A β-sheet face that mixes tyrosines, tryptophans and leucines with charged groups poses a chemical problem: a binder must cover nonpolar surface without stranding polar atoms away from water. Here that face belongs to an RHS repeat domain-containing protein from Escherichia coli, and the binder is a helical minibinder of 77 residues.

Target sequence: DPLQQNTRYQYDRHGQVVQITDARGGNKYLQWNEDGQLTRHTDCSGSQTTWFYDERTRLIRMTDAQSHSTRYGYDDNGHLVEVILADGRTAHYQPDAAG

Starting binder: DEEEDEEYERLADKFVELVRKEFGIDESEVKKLLEIIENGGPEDFDIKVKEVVRKIPDQKVRNKALNLAILLYIIKN

In silico complex, binder last:
């Protein structure tokens, strides 16, 4: 944009980005939880992606704009060991033998 | 578009720092991740960026790296 239209950012009182306005004037909105983790994104069309965390602040579910959810499972050491896709397909990961 | 986005660059630098620190991967590998974030589609983002970030052993660092990767992707897409 020849005038001065750049990507603009707005922040909450904690310094986290809560709104992004692109050069074309489209707005994207972001929400954060008390632990500083991203919980929701709303794009320019109003479509939303949501992230859910457990009490140990680990990502346990992401729900995309088509309402398809991905779930994340962890072992006792906090390593990601399972990803379950919206269609039921599952990826399993072995923790490193060395840790 | 072609203008320097200082905030994007600061966030990208933070992401690079977190990933390099935790994995010890060299700068060229991290630049490939940023390239995927900036120019790749959602499938590339899910597969390649999440795969690297999920290997970070420290939960708090992993969460920050993932949040930064997602934010960078949102800014560019």
């Amino acid at each position: 944009d020849p005038l001065q239209q750049n990507t603009r950012y707005q922040y909450d009182r904690h310094g986290q980005v809560v709104q992004i306005t692109d050069a074309r004037g489209g707005n994207k909105y972001l929400q954060w939880n008390e632990d500083g983790q991203l919980t929701r994104h709303t794009d320019c069309s109003g479509s939303q992606t949501t992230w859910f965390y457990d009490e140990r602040t680990r990502l346990i579910r992401m729900t995309d704009a088509q309402s398809h959810s991905t779930r994340y499972g962890y072992d006792d050491n906090g390593h990601l060991v399972e990803v379950i896709l919206a269609d039921g397909r599952t990826a399993h990961y072995q923790p490193d033998a060395a840790g | 578009d072609e203008e320097e986005d200082e905030e994007y660059e600061r966030l990208a630098d933070k992401f690079v720092e977190l990933v390099r620190k935790e994995f010890g991967i060299d700068e060229s590998e991290v630049k490939k991740l940023l390239e995927i974030i900036e120019n790749g589609g959602p499938e590339d983002f899910d597969i390649k960026v999440k795969e690297v970030v999920r290997k970070i052993p420290d939960q708090k660092v992993r969460n920050k790296a993932l949040n930064l990767a997602i934010l960078l992707y949102i800014i560019k897409n």

All interfaces here are modelled, and all binding effects are computed rather than measured. Each trial mutates the incumbent, the best design so far. Residues belong to the binder unless marked as the target's.

## Trial 1

Problem: True or false: R54→Y + R62→L + I75→W is predicted to outperform the starting design in binding the target.

Solution: False, it is predicted to underperform. Originally, R54 lies against target L80 and Y93, R62 hydrogen-bonds to the backbone of target G78, and I75 rests on target Y9. The variant cannot be placed reliably, so no single mutation can be blamed.

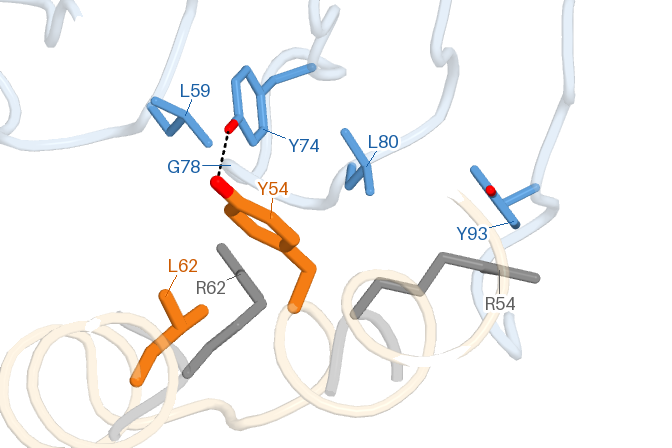
R54→Y and R62→L near target G78, L80 and Y93, with old side chains gray, new ones orange and target residues blue. Each close-up shows one of several predicted models, with close polar atoms joined by dashes; only those that persist from model to model count as bonds in the text.

## Trial 2

Problem: Would R62→M be a step backward for this binder?

Solution: No, the prediction is more like standing still. In helix 4, methionine trades arginine's hydrogen bond to the target G78 backbone for nonpolar contact with target Y74 and L80. The two interactions may be of similar worth, and the incumbent stays.

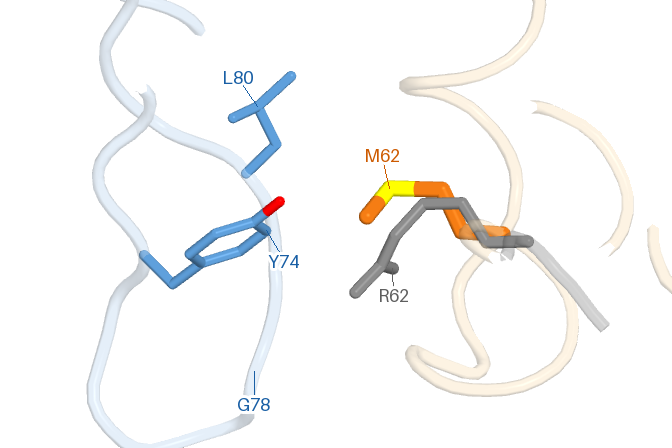
R62→M beside target Y74, G78 and L80.

## Trial 3

Problem: Is the R54→A variant expected to bind less well than the incumbent?

Solution: No, it is expected to bind better, and R54→A is kept. This helix 3 position retains its contact with target L80 but lets go of target Y93, while E7 gains a hydrogen bond to target Y11. A methyl group may suffice beside the leucine, avoiding the cost of confining a long, charged side chain.

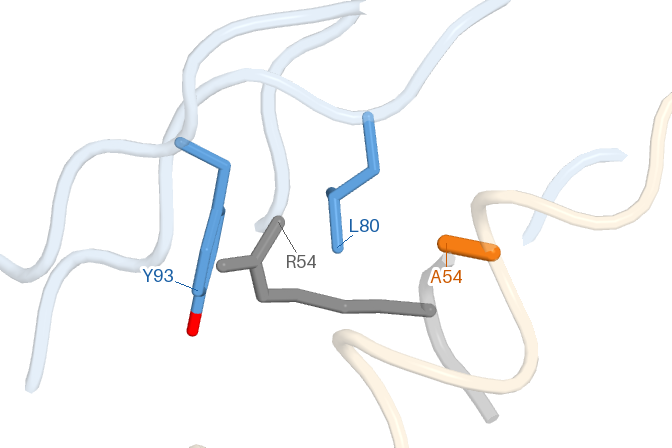
R54→A with target L80 and Y93.

## Trial 4

Problem: True or false: E7→K + K50→R would beat the incumbent in predicted binding.

Solution: False, it would fall far short. In the incumbent, E7 in helix 1 touches target Y9 and hydrogen-bonds to target Y11, while K50 in helix 3 lies against and hydrogen-bonds to target Y72. No dependable model of the variant complex emerges. Lysine cannot accept a hydrogen bond as glutamate does, and arginine's broader tip may fit poorly, but neither effect is isolated.

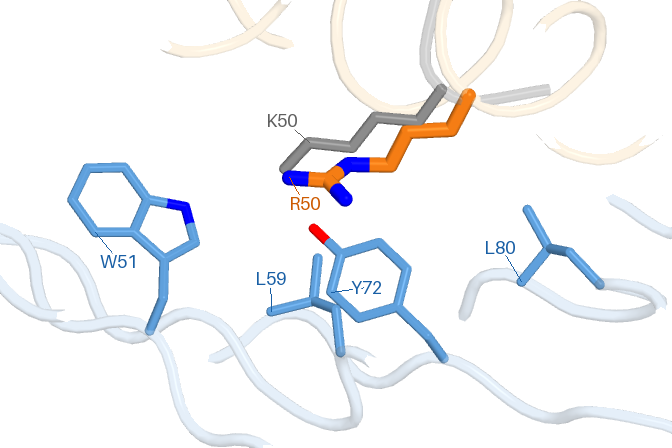
K50→R among target W51, L59, Y72 and L80.

## Trial 5

Problem: Would D46→S + R62→K set this binder back?

Solution: No, it is a predicted step forward, and both mutations carry on. Before and after, position 46 only grazes target M62, T70 and Y72, as position 62 does target G78. Elsewhere, I47 gains contact with target L85 and E51 a hydrogen bond to target Y93, while Q59 loses its hydrogen bonds to target R56 and T57. Helix 3 may sit better, though the mutated residues' own contacts do not explain the gain.

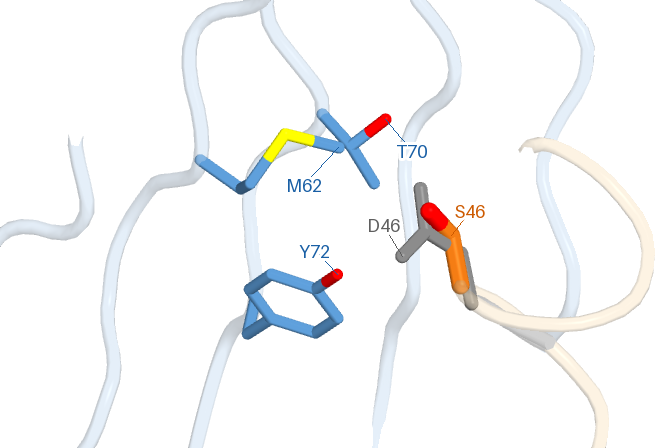
D46→S near target M62, T70 and Y72.

## Trial 6

Problem: Does D1→H + I47→H + I75→F bind less well than the incumbent in the model?

Solution: Yes, far less well, with no reliable bound arrangement. D1 has no lasting target contact, whereas I47 meets target L85 and I75 meets target Y9. A polar histidine may suit the leucine poorly, or phenylalanine may crowd the tyrosine; the trial cannot separate these possibilities.

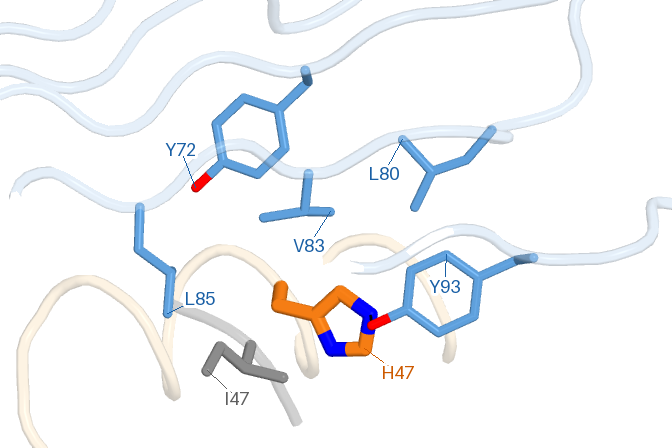
I47→H with target V83, L85 and Y93.

## Trial 7

Problem: True or false: D5→H + I47→Y + I70→K is expected to outperform the incumbent.

Solution: False, it is expected to underperform badly. H5 loses aspartate's hydrogen bond and packing with target Y9. Y47 still meets target L85, but the bond from E51 to target Y93 disappears. K70 keeps isoleucine's contacts with target L38 and W51 and adds a hydrogen bond to target Y53. That bond may not repay the cost of putting a charge among nonpolar groups, though the other mutations could share the blame.

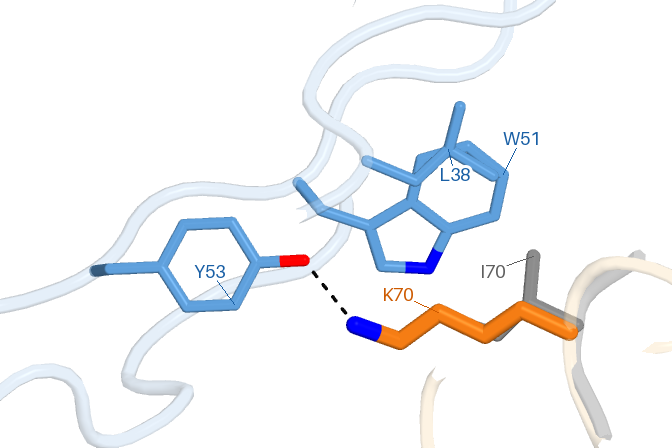
I70→K beside target L38, W51 and Y53.

## Trial 8

Problem: Would D5→F + E7→I be a step backward?

Solution: Yes, predicted binding worsens sharply. Both D5 and E7 lie against target Y9, and they hydrogen-bond to target Y9 and Y11 respectively. The variant's placement is uncertain, but neither new side chain can bond to a tyrosine hydroxyl, which plausibly contributes.

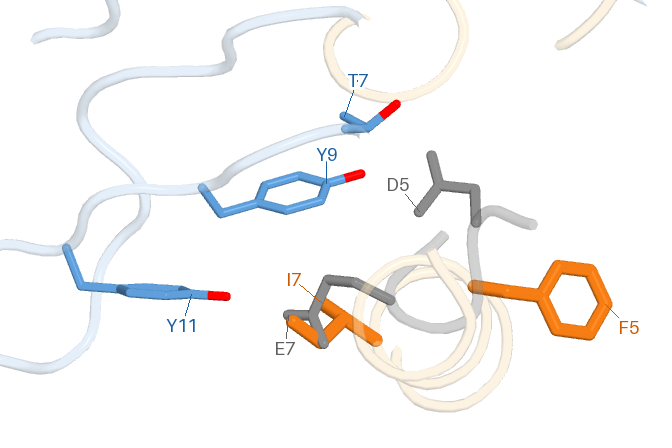
D5→F and E7→I near target T7, Y9 and Y11.

## Trial 9

Problem: Is E4→F + Q59→N predicted to bind less well than the incumbent?

Solution: Yes, far less well. E4, in the opening loop, only brushes target N6, and Q59 in helix 4 skims target R56, T57 and R58. Neither replacement holds a steady contact. Losing such faint interactions does not explain so large a decline.

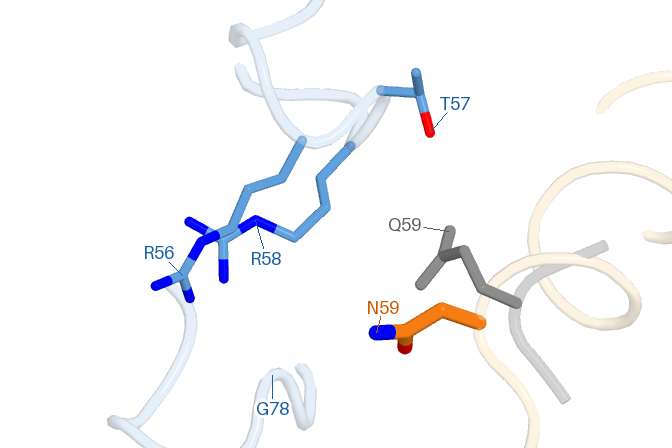
Q59→N near target R56, T57 and R58.

## Trial 10

Problem: True or false: K62→R + N63→D + I74→L would surpass the incumbent in computed binding.

Solution: False, it would do far worse, and its bound structure is unresolved. In the incumbent's helix 4, K62 grazes target G78 and N63 hydrogen-bonds to target T57. I74 nestles against target L30 and H41, its backbone bonding to target K28. Aspartate replaces a hydrogen-bond donor with a charge, and leucine moves a branch point. Either could disturb the fit, and the restored arginine may also contribute.

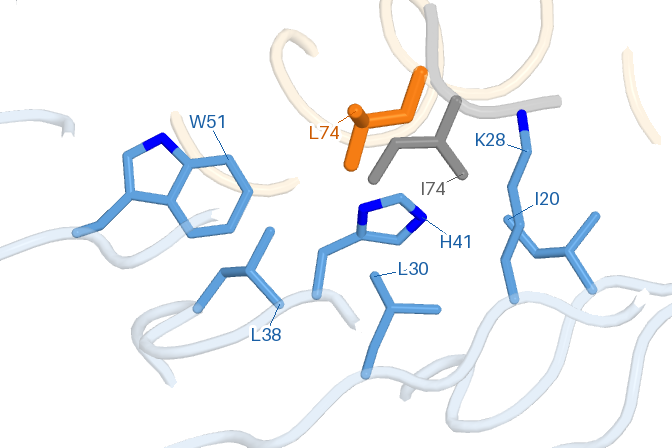
I74→L among target K28, L30, L38 and H41.

## Trial 11

Problem: Would D1→N move this binder backward?

Solution: No, predicted binding stays about level, and the incumbent remains. Neither residue holds on to the target, so the side-chain charge at this end of the binder seems to matter little.

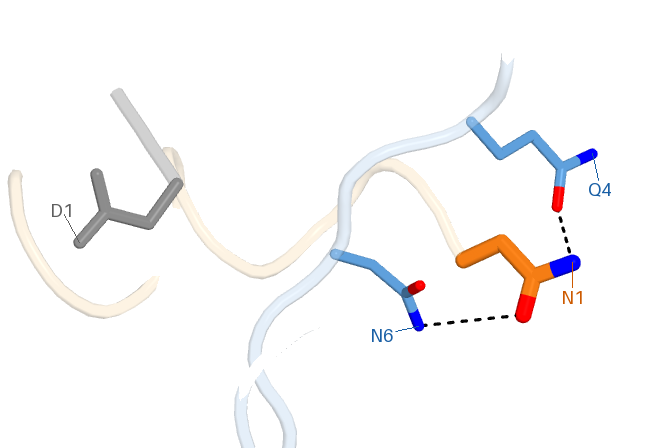
D1→N near target Q4 and N6, with the old binder superimposed on the new pose.

## Trial 12

Problem: Is Y8→H + E51→F + N67→I expected to bind less well than the incumbent?

Solution: Yes, much less well. Beforehand, Y8 lightly touches target Y9, E51 lies against and hydrogen-bonds to target Y93, and N67 rests on target W32 while bonding to the target G36 backbone. The variant gives no trustworthy complex. Nonpolar side chains at 51 and 67 cannot make those bonds, a possible reason for the loss.

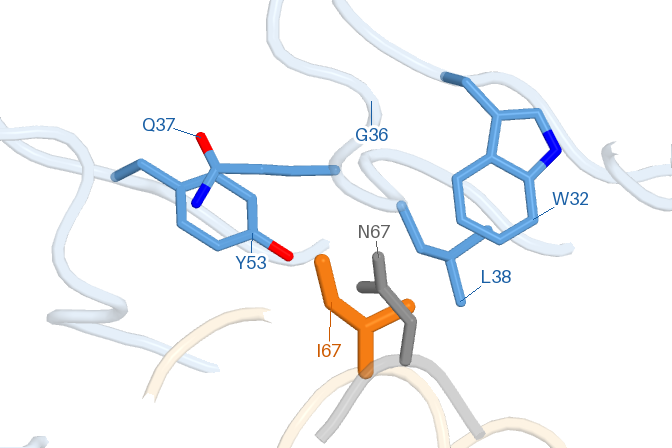
N67→I beside target W32, G36 and L38.

## Trial 13

Problem: True or false: D5→N + V49→L + A65→V is predicted to outperform the incumbent.

Solution: False, it is predicted to trail far behind, with no settled position on the target. D5→N removes the charge from a hydrogen-bond partner of target Y9. V49 and A65 make no steady target contact, so enlarging them might instead disturb the binder's own helical packing. The cause remains open.

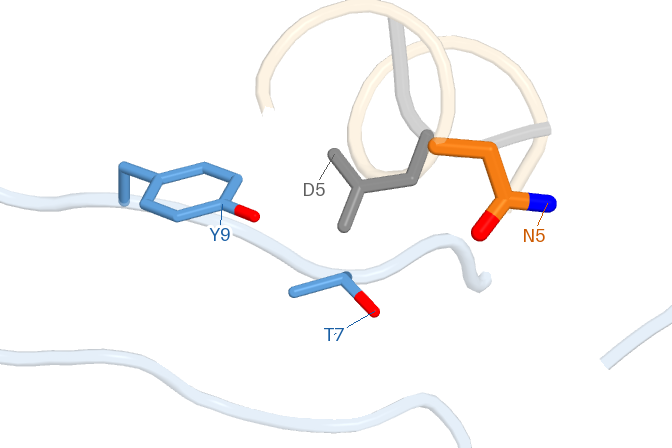
D5→N near target T7 and Y9, with the variant superimposed on the earlier design's pose.

## Trial 14

Problem: Would K50→M be a step backward for this binder?

Solution: No, it is a large predicted step forward and becomes the incumbent. By now K50 lies against target Y72 without its earlier hydrogen bond. Methionine keeps that contact and also reaches target L59 and L80. S46 gains a hydrogen bond to target Y72, while E51 loses its bond to target Y93. A flexible, uncharged side chain probably suits this greasy patch because it packs without stripping water from a charge.

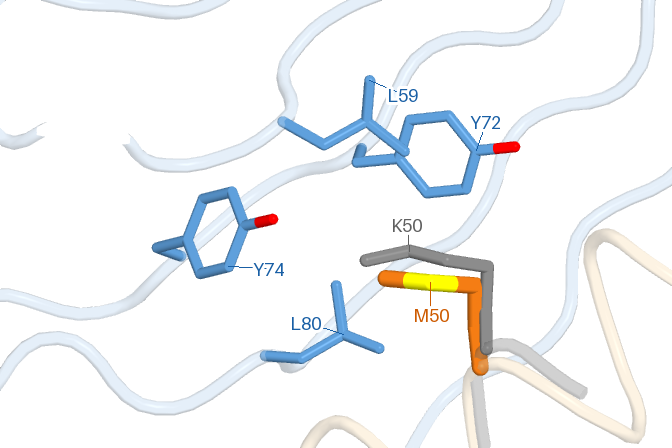
K50→M among target L59, Y72, Y74 and L80.

## Trial 15

Problem: Does E3→G + E7→S bind less well than the incumbent in the model?

Solution: Yes, less well. Position 3 gives up packing on target N6 for glancing contact with target R8 and Y9. S7 loses the hydrogen bond to target Y11 and hardly reaches target Y9, to which D5 also stops bonding. Serine may be too short, and glycine may loosen the loop.

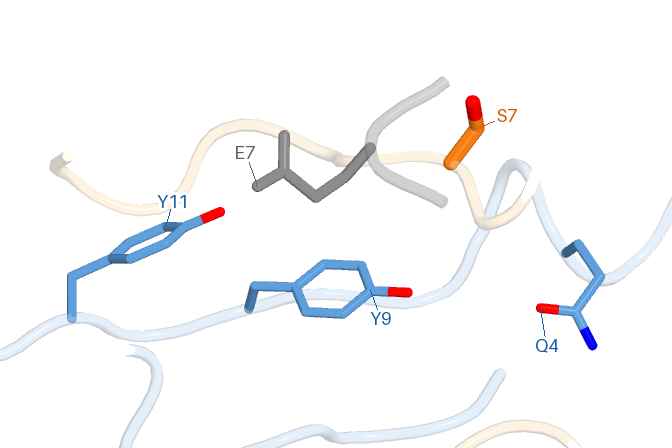
E7→S near target Y9 and Y11.

## Trial 16

Problem: True or false: P42→L + I47→V + V52→I would outdo the incumbent in predicted binding.

Solution: True, and all three helix 3 mutations are kept. L42 reaches target M62, where proline had no steady contact. V47 gives up isoleucine's packing on target L85 and A91 and its backbone bond to target Y93, keeping only light contact. Position 52 stays off the interface. E51 regains its bond to target Y93, the I75 backbone bonds to target K28, and S46 now bonds to target Y72 through backbone instead. The new leucine contact may help, but the credit belongs to the set.

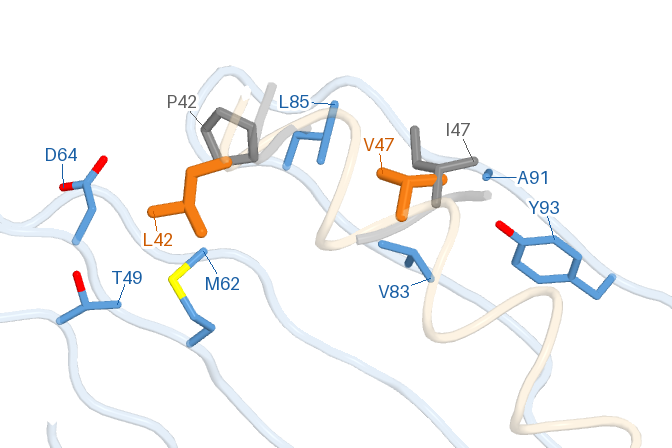
I47→V and P42→L with target M62, V83, L85 and Y93.

## Trial 17

Problem: Would S46→V + E51→F set the binder back?

Solution: Yes, predicted binding worsens. V46 keeps the backbone bond to target Y72 and adds packing on target M62 and T70. F51 spreads over target L80, V83, A91 and Y93 but forfeits glutamate's hydrogen bond. In helix 4, I74 loses target L38 and I75 its bond to target K28. Extra bulk on one helix may unseat the other.

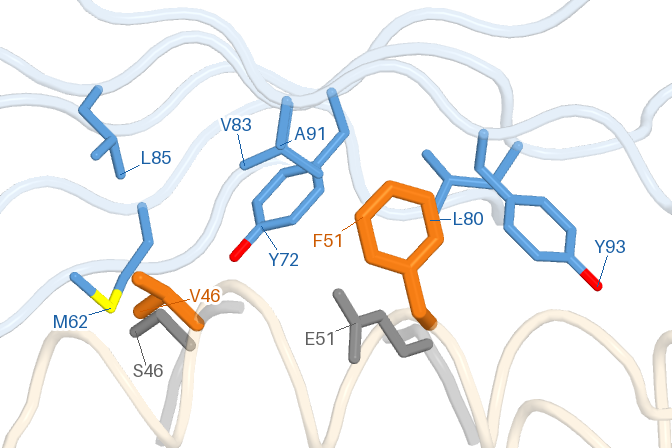
E51→F and S46→V with target M62, Y72, L80 and Y93.

## What the target wants

The best design comes from trial 16: DEEEDEEYERLADKFVELVRKEFGIDESEVKKLLEIIENGGLEDFSVKVMEIVAKIPDQKVKNKALNLAILLYIIKN

It carries P42→L + D46→S + I47→V + K50→M + V52→I + R54→A + R62→K. Its interface is modelled with confidence, and it is predicted to bind far better than the start.

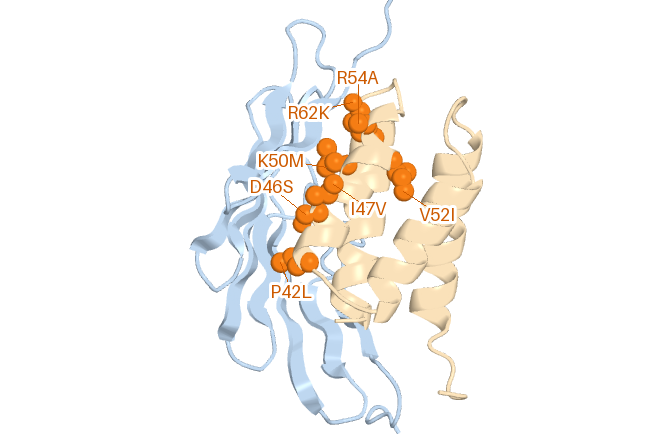
The final complex, with the target pale blue, the binder pale orange and side chains that differ from the start as orange spheres.

On helix 3, the predictions favor methionine at 50 against target L59 and Y72, and a small alanine at 54 against target L80; each gain is shown by a single mutation. L42 covers target M62, though it is tested only in combination. Polar partners accompany them: S46 at target Y72, E51 at target Y93, and E43 in a salt bridge with target R89, despite the nearby like charge of target D87.

On helix 4, the favored design keeps aliphatic side chains: L66 on target L59, I70 on target L38 and W51, L71 on target V17, I74 on target L30, L38 and H41, and I75 on target Y9. The neutral amides N63 and N67 bond to target T57 and G36. Near the binder's start, the predictions favor acidic D5 and E7 beside target Y9 and Y11.

They disfavor a charge at 70, aromatic residues at 47, 51 or 75, and replacing the hydrogen-bonding side chains at 5, 7, 63 or 67. These warnings all rest on combined mutations, so they are less certain than the preferences at 50 and 54.